# A minibinder against an (S)-ureidoglycine aminohydrolase cupin domain-containing protein

The surface this binder covers is a patch of β-strands bordered by loops and a short helix, with aromatic, small and charged side chains close together. It belongs to an (S)-ureidoglycine aminohydrolase cupin domain-containing protein from Streptosporangiales, possibly a single domain of it. All structures and binding effects described here are computed, not measured.

Target sequence: MTTSTNPVPASEAGIDQVRAIDARNGERFVPPLSDYHLLSSEWSEEEFRVFGGAATSYTGGFWRGEPGAVRFDSWPYDEICFILKGRVAVQDAEGQRKEFGVGESFHIPQGFRGDWITVEPSEKIFIAVSR

Starting binder sequence: SAILDRLISEANLQPDQKKQLRFYIQLYVRSGDEAALAEIRAVVAGLPPEDREAIMREVRQGRREFRAQ

Folding the sequences together gives this model.
Amino acid sequence: MTTSTNPVPASEAGIDQVRAIDARNGERFVPPLSDYHLLSSEWSEEEFRVFGGAATSYTGGFWRGEPGAVRFDSWPYDEICFILKGRVAVQDAEGQRKEFGVGESFHIPQGFRGDWITVEPSEKIFIAVSR
Amino acid sequence: SAILDRLISEANLQPDQKKQLRFYIQLYVRSGDEAALAEIRAVVAGLPPEDREAIMREVRQGRREFRAQ
């Protein structure tokens, strides 16, 4: 599966631009560890970027991750998540925690100060949004 | 590119800024969106000139390569 996700003007989009959001249709990317303040001894994740970039202010795709935790001083963009497998949590600096499992969706506002916790092996759809 | 990845990883930026920078670079490289380019410039504005210029050179190269596809 080597099909590119090249930008296409909205007036010229066709069925070939309608893609399932999964690892097969996405471009694999593993964020460098330097992008994180690690809270766990290990951190393992993969992004598969499926869409975005064509005159748009968002990108998104499929994600999988293993148990672990990272800290954000300021969430770098608005992020929308739909959990497909497993369980994740977000926790603020005061320990207030929200967990999300299969079938749940949530929005993390840009600037949020807190932790991302992958509670068990998990998969999600993610959308990162710029202003 | 491996060069750009190293430049960002070693830049004097907070981790969240590095993650944000990669996001805006992805947007710009794939679309040519001038708003994304402006955000890239804002994030790197405080870096030493040679570091900023090295990053911007790789960003422009990535944009050129993407368009050539």
């Amino acid at each position: 599966m080597t099909t590119s996700t090249n930008p296409v003007p909205a007036s010229e989009a066709g069925i070939d631009q309608v893609r399932a959001i999964d690892a097969r249709n996405g471009e694999r990317f593993v964020p460098p560890l330097s992008d994180y303040h690690l809270l766990s001894s290990e951190w393992s994740e993969e992004e598969f970027r499926v869409f975005g970039g064509a005159a748009t202010s968002y990108t998104g795709g499929f994600w999988r991750g293993e148990p672990g935790a990272v800290r954000f001083d300021s969430w770098p963009y608005d992020e929308i998540c739909f959990i497909l497998k497993g369980r994740v949590a977000v926790q603020d600096a005061e320990g207030q925690r929200k967990e999300f499992g299969v079938g749940e969706s949530f929005h993390i506002p840009q600037g949020f100060r807190g932790d991302w916790i992958t509670v068990e092996p998990s998969e999600k759809i993610f959308i990162a949004v710029s202003r | 590119s491996a060069i750009l990845d190293r430049l960002i990883s070693e830049a004097n930026l907070q981790p969240d800024q590095k993650k944000q920078l990669r996001f805006y670079i992805q947007l710009y490289v794939r679309s040519g969106d001038e708003a994304a380019l402006a955000e890239i410039r804002a994030v790197v504005a405080g870096l030493p000139p040679e570091d900023r210029e090295a990053i911007m050179r790789e960003v422009r190269q990535g944009r050129r390569e993407f368009r050539a596809q």

The 69-residue minibinder meets the target mainly through helix 2, which runs from target D35, Y36 and D73 across the strands to target A54. Each step makes one mutation in the parent sequence, meaning the best binder so far.

## The target's C terminus and central face

Step 1 makes E39K in helix 3, where the glutamate has no lasting contact with the target. Predicted affinity rises sharply, and K39 joins the parent sequence. The lysine hydrogen-bonds to the backbone of target R131. Since R131 ends the modelled chain, a positive charge probably suits this neighborhood better than a negative one.

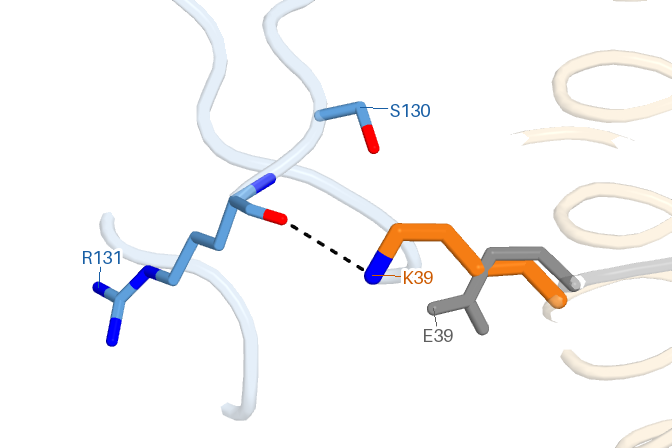
E39K beside target S130 and R131, with the old side chain gray, the new one orange and target residues blue. The close-ups each come from a single predicted structure, whose polar contacts are dashed; some don't hold up in repeat predictions, and the text doesn't count them.

Step 2, K19W, replaces a helix 2 lysine that lies against target D35, Y36, F72 and P76 and hydrogen-bonds to Y36. Predicted binding is greatly reduced, so K19 stays. The variant cannot be placed reliably on the target; a rigid indole may simply not fit where a slender lysine does.

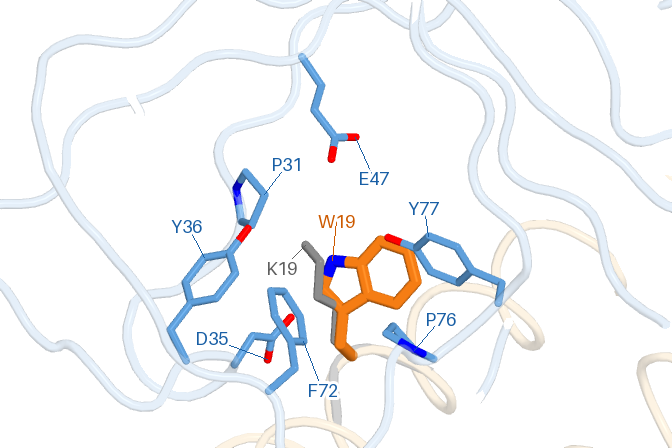
K19W laid onto the parent's pose, among target D35, Y36, F72, P76 and Y77.

In step 3, Q26Y changes a helix 2 glutamine resting on target R49 and T59. The calculation favors it, and Y26 is carried forward. Tyrosine keeps both partners, while binder F23 gains contact with target T59. The ring plausibly covers this strand surface more fully.

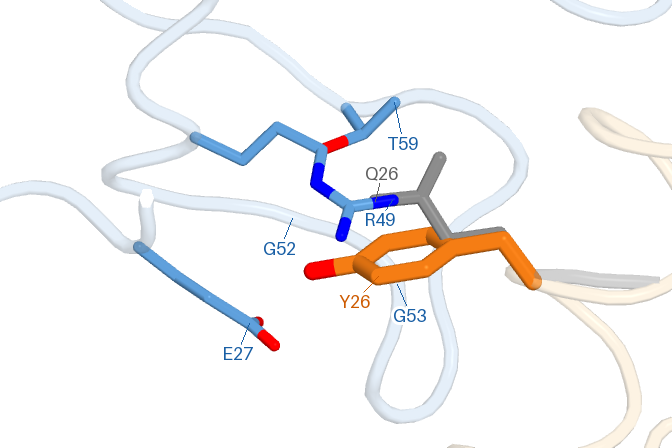
Q26Y with target E27, R49, G52, G53 and T59.

## The loops and short helix at the rim

Step 4 tries S31T at the end of helix 2, where serine touches target A54. The variant is far inferior by the score and is dropped. Threonine contacts both G53 and A54 of the target, and its extra methyl may crowd that loop or sit poorly in the helix.

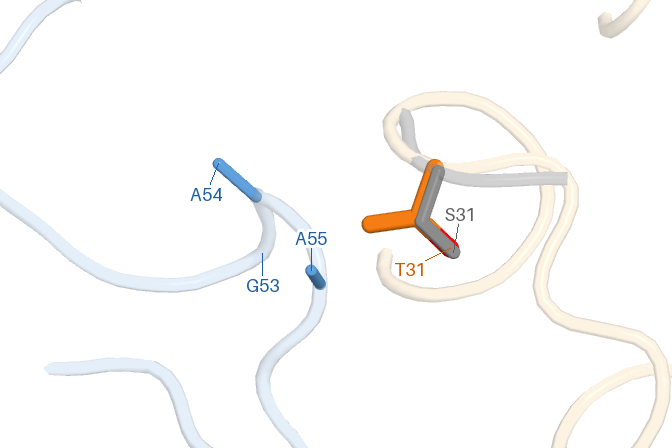
S31T next to target G53, A54 and A55.

Step 5, S9T, alters a helix 1 serine that hydrogen-bonds to target S34. Predicted binding is essentially unchanged, and the parent keeps S9. Threonine only grazes S34, suggesting that this hydrogen bond contributes little.

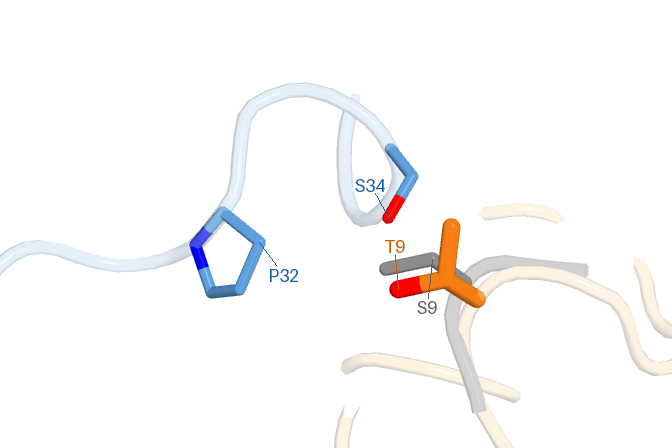
S9T near target P32 and S34.

Step 6 introduces K18N in helix 2, where the lysine leans on target D35. Predicted affinity falls, so K18 remains. Asparagine keeps that contact and hydrogen-bonds to the backbone of target S34. However, binder S9 loses its bond to S34, and binder R22 shifts its packing from target D35 to F29. These rearrangements may outweigh the new bond.

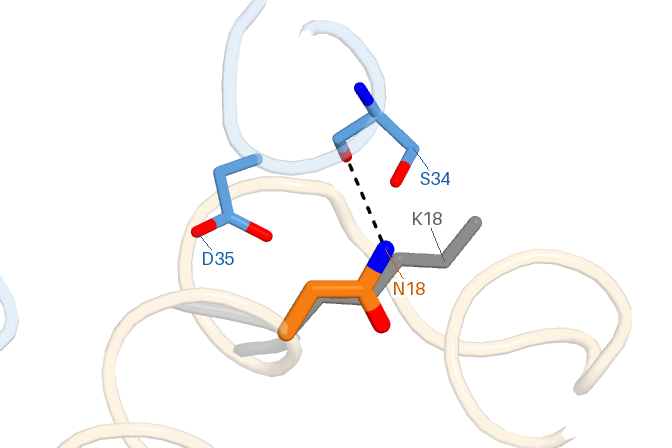
K18N beside target S34 and D35.

Step 7 makes Q14R in the loop before helix 2, where glutamine just brushes target D73. Predicted binding is improved, and R14 enters the parent sequence. Arginine lies against D73 and forms a salt bridge with it, while binder D16 loses its hydrogen bond to the D73 backbone. The added positive charge probably also eases repulsion between these two aspartates.

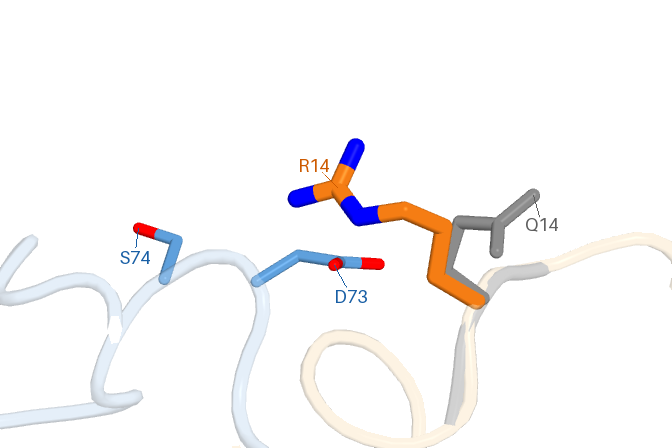
Q14R with target D73 and S74.

## Helix 4 and the contact face of helix 2

In step 8, R67A shortens a helix 4 residue that has no persistent target partner. The calculation shows no real preference, and R67 is retained. Alanine makes no stable contact either, as expected outside the interface.

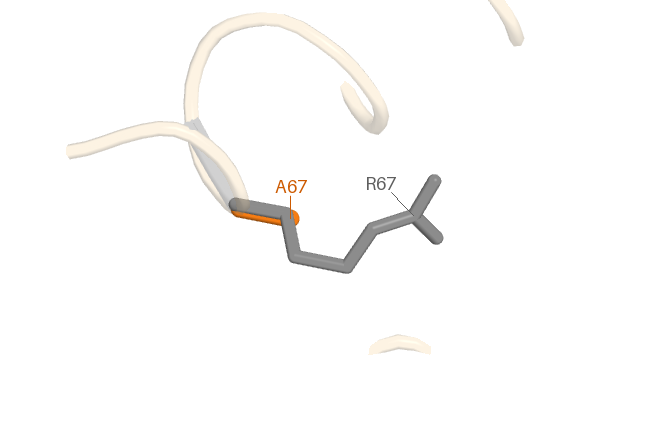
R67A, with no target residue near enough to draw.

Step 9 tests K19R, at the lysine that bonds to target Y36 and also touches D35, F72 and P76. The mutation is disfavored by the calculation and is not kept. Arginine forms a salt bridge with target E47 and a hydrogen bond with Y77, but leaves Y36 and F72 and approaches the positive target R49. Binder R14 also loses its salt bridge. Together with K19W, this suggests that the site suits lysine's shape as well as its charge.

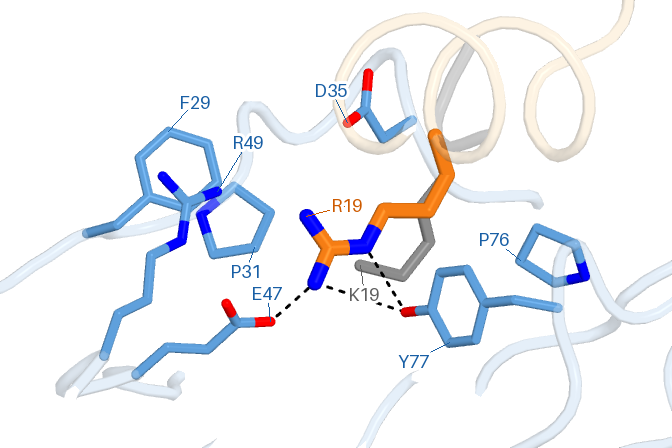
K19R among target P31, D35, E47, R49, P76 and Y77.

Step 10 applies S31T to the parent that now carries R14, with serine still against target A54. Predicted binding is reduced, and S31 stays. Here threonine contacts target G53 instead of A54, again consistent with a branched side chain fitting awkwardly.

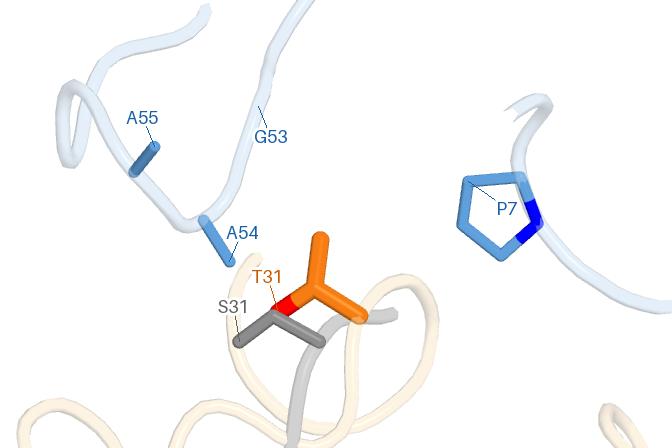
S31T with target P7, G53, A54 and A55.

Step 11, R22V, replaces a helix 2 arginine that lies along target P32 and D35 and forms a salt bridge with D35. Predicted affinity falls steeply, so R22 is retained. Valine touches only target F29, while binder R14 loses target D73 and binder K18 loses target S34. A short, uncharged side chain cannot replace the bridge, and its loss seems to loosen this whole side.

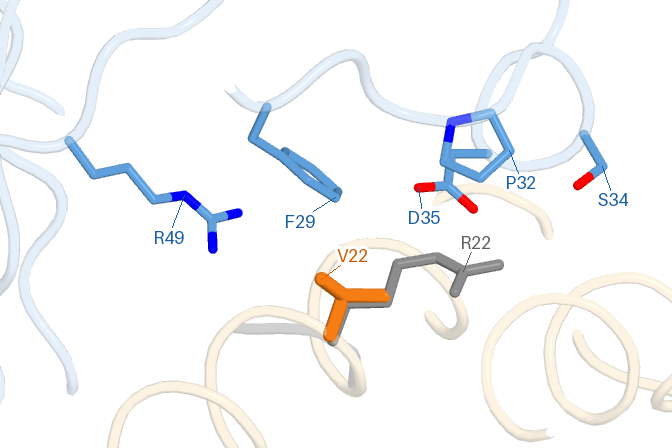
R22V near target F29, P32, S34 and D35.

In step 12, R30G removes a helix 2 side chain that rests on target G53. Predicted binding holds about level, and the parent is left as it is. Glycine scarcely reaches target A54, while binder L27 picks up target G53. The arginine appears dispensable, perhaps because L27 compensates.

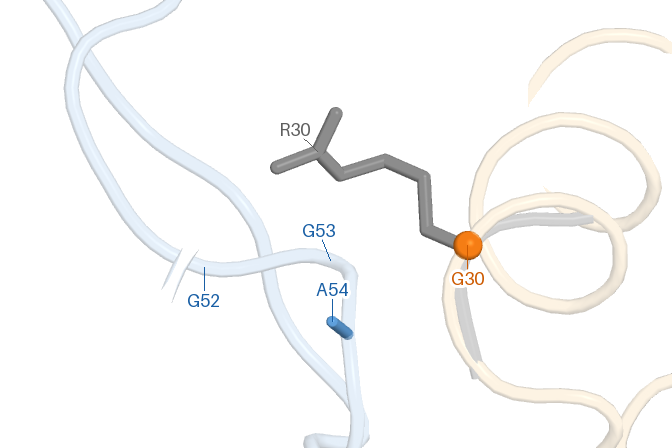
R30G beside target G52, G53 and A54.

Step 13 makes L27Y in helix 2, where leucine sits on target S57 and Y58. The calculation strongly disfavors it, and L27 remains. Tyrosine contacts target G53, T56 and S57 and bonds to the T56 backbone, and binder K39 gains a bond to target S130. Yet contact with target Y58 disappears, and binder F23 leaves target T59. The larger ring probably disturbs packing that matters more than the added bonds.

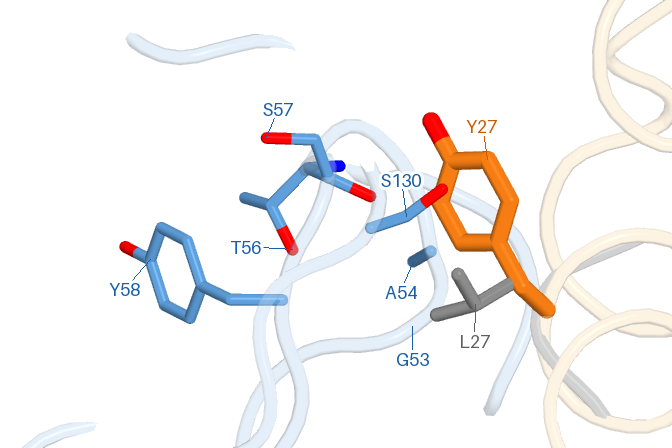
L27Y among target G53, T56, S57, Y58 and S130.

## The acidic edge, the strands and the loop at target P76

Step 14, R14L, changes the loop arginine paired with target D73. The variant is inferior by the score, so R14 stays. Leucine finds no lasting partner. Binder D16 regains its bond to the D73 backbone and trades target S74 for F72. As with glutamine here, the missing charge pair is the likely cost.

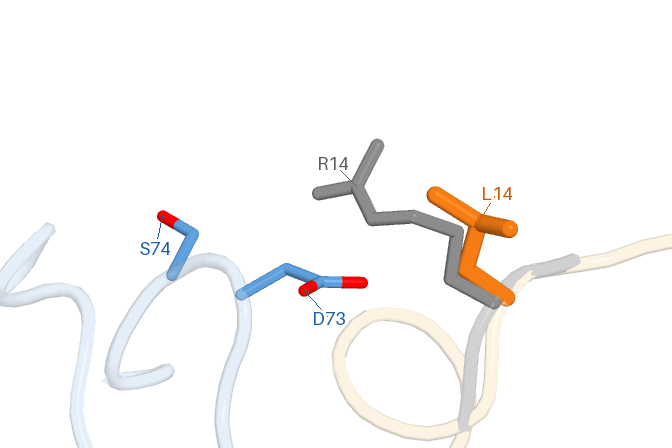
R14L with target D73 and S74.

Step 15 tries P15R at the start of helix 2, where proline nestles against target D35 and Y36. Predicted binding is reduced, and P15 is kept. Arginine retains both partners, adds target H37 and bonds to the Y36 backbone, but binder R14 and K18 lose target D73 and S34, respectively. Proline's rigidity may help position those neighbors.

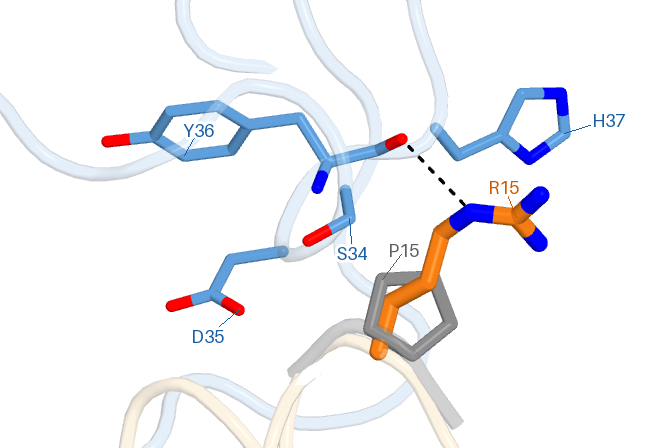
P15R beside target S34, D35, Y36 and H37.

In step 16, Y26W enlarges the ring lying on target R49 and T59. Predicted affinity falls, leaving Y26 in place. Tryptophan keeps both contacts and extends to target G52 and G53. The contacts alone do not explain the loss, though the indole may be too bulky.

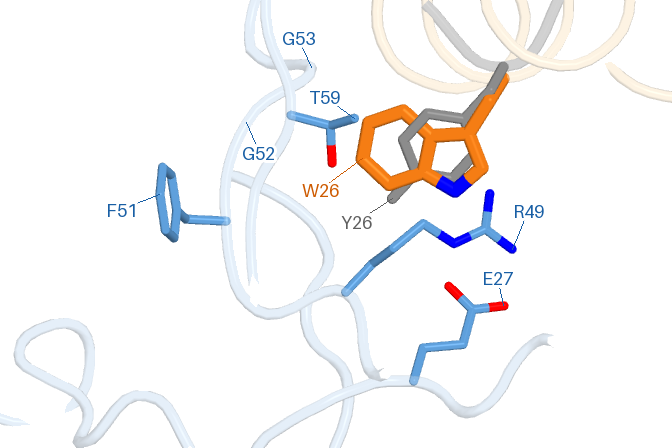
Y26W with target R49, G52, G53 and T59.

Step 17, Q20L, replaces a helix 2 glutamine that touches target P76 and hydrogen-bonds to its backbone. Predicted binding is greatly reduced, and Q20 stays. Leucine still touches P76 but cannot make the bond, and binder R14 no longer packs against target D73. The amide likely anchors this edge.

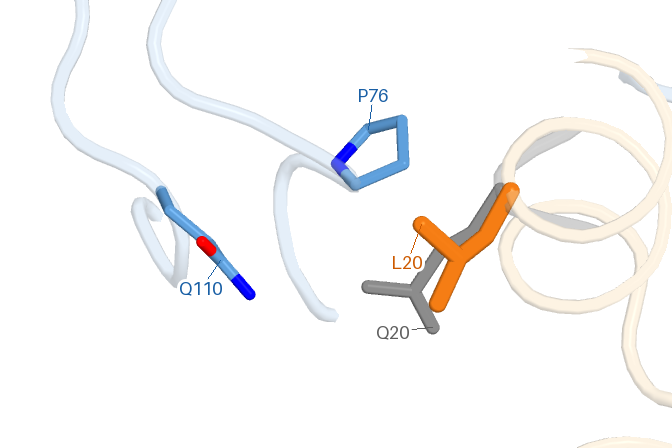
Q20L near target P76 and Q110.

## The whole interface

The best design in the series is E39K+Q26Y+Q14R. It is far superior to the start by the score, and its interface is predicted with confidence.

Final binder sequence: SAILDRLISEANLRPDQKKQLRFYIYLYVRSGDEAALAKIRAVVAGLPPEDREAIMREVRQGRREFRAQ

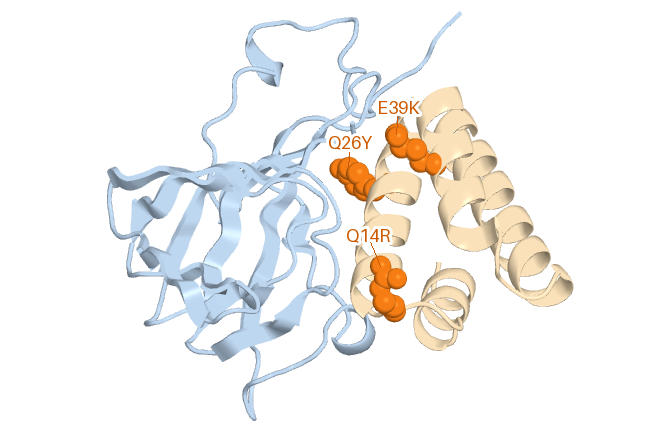
The final complex, with the target pale blue, the binder pale orange and side chains that differ from the start as orange spheres.

The predictions favor an interface carried by helix 2, with well-placed positive charges: binder R14 at target D73, R22 at target D35, K18 beside target S34, K19 against target Y36, and K39 at the target's C terminus. They also favor a rigid proline at binder position 15 and a glutamine at 20 to bond to the backbone of target P76.

Over the strands and adjoining loop, they prefer tyrosine at binder position 26, leucine at 27 and a small serine at 31. Binder F23 lies across target T59, Y77 and A128 to S130, although no step tests it. Binder positions 9, 30 and 67 tolerate the substitutions tried.

The calculation disfavors extra bulk at binder positions 19, 27 and 31, tryptophan at 26, arginine at 15, asparagine at 18, and aliphatic replacements at 14, 20 and 22. Several disfavored variants gain a hydrogen bond while neighboring residues lose contacts, so each new interaction should be weighed against what it displaces.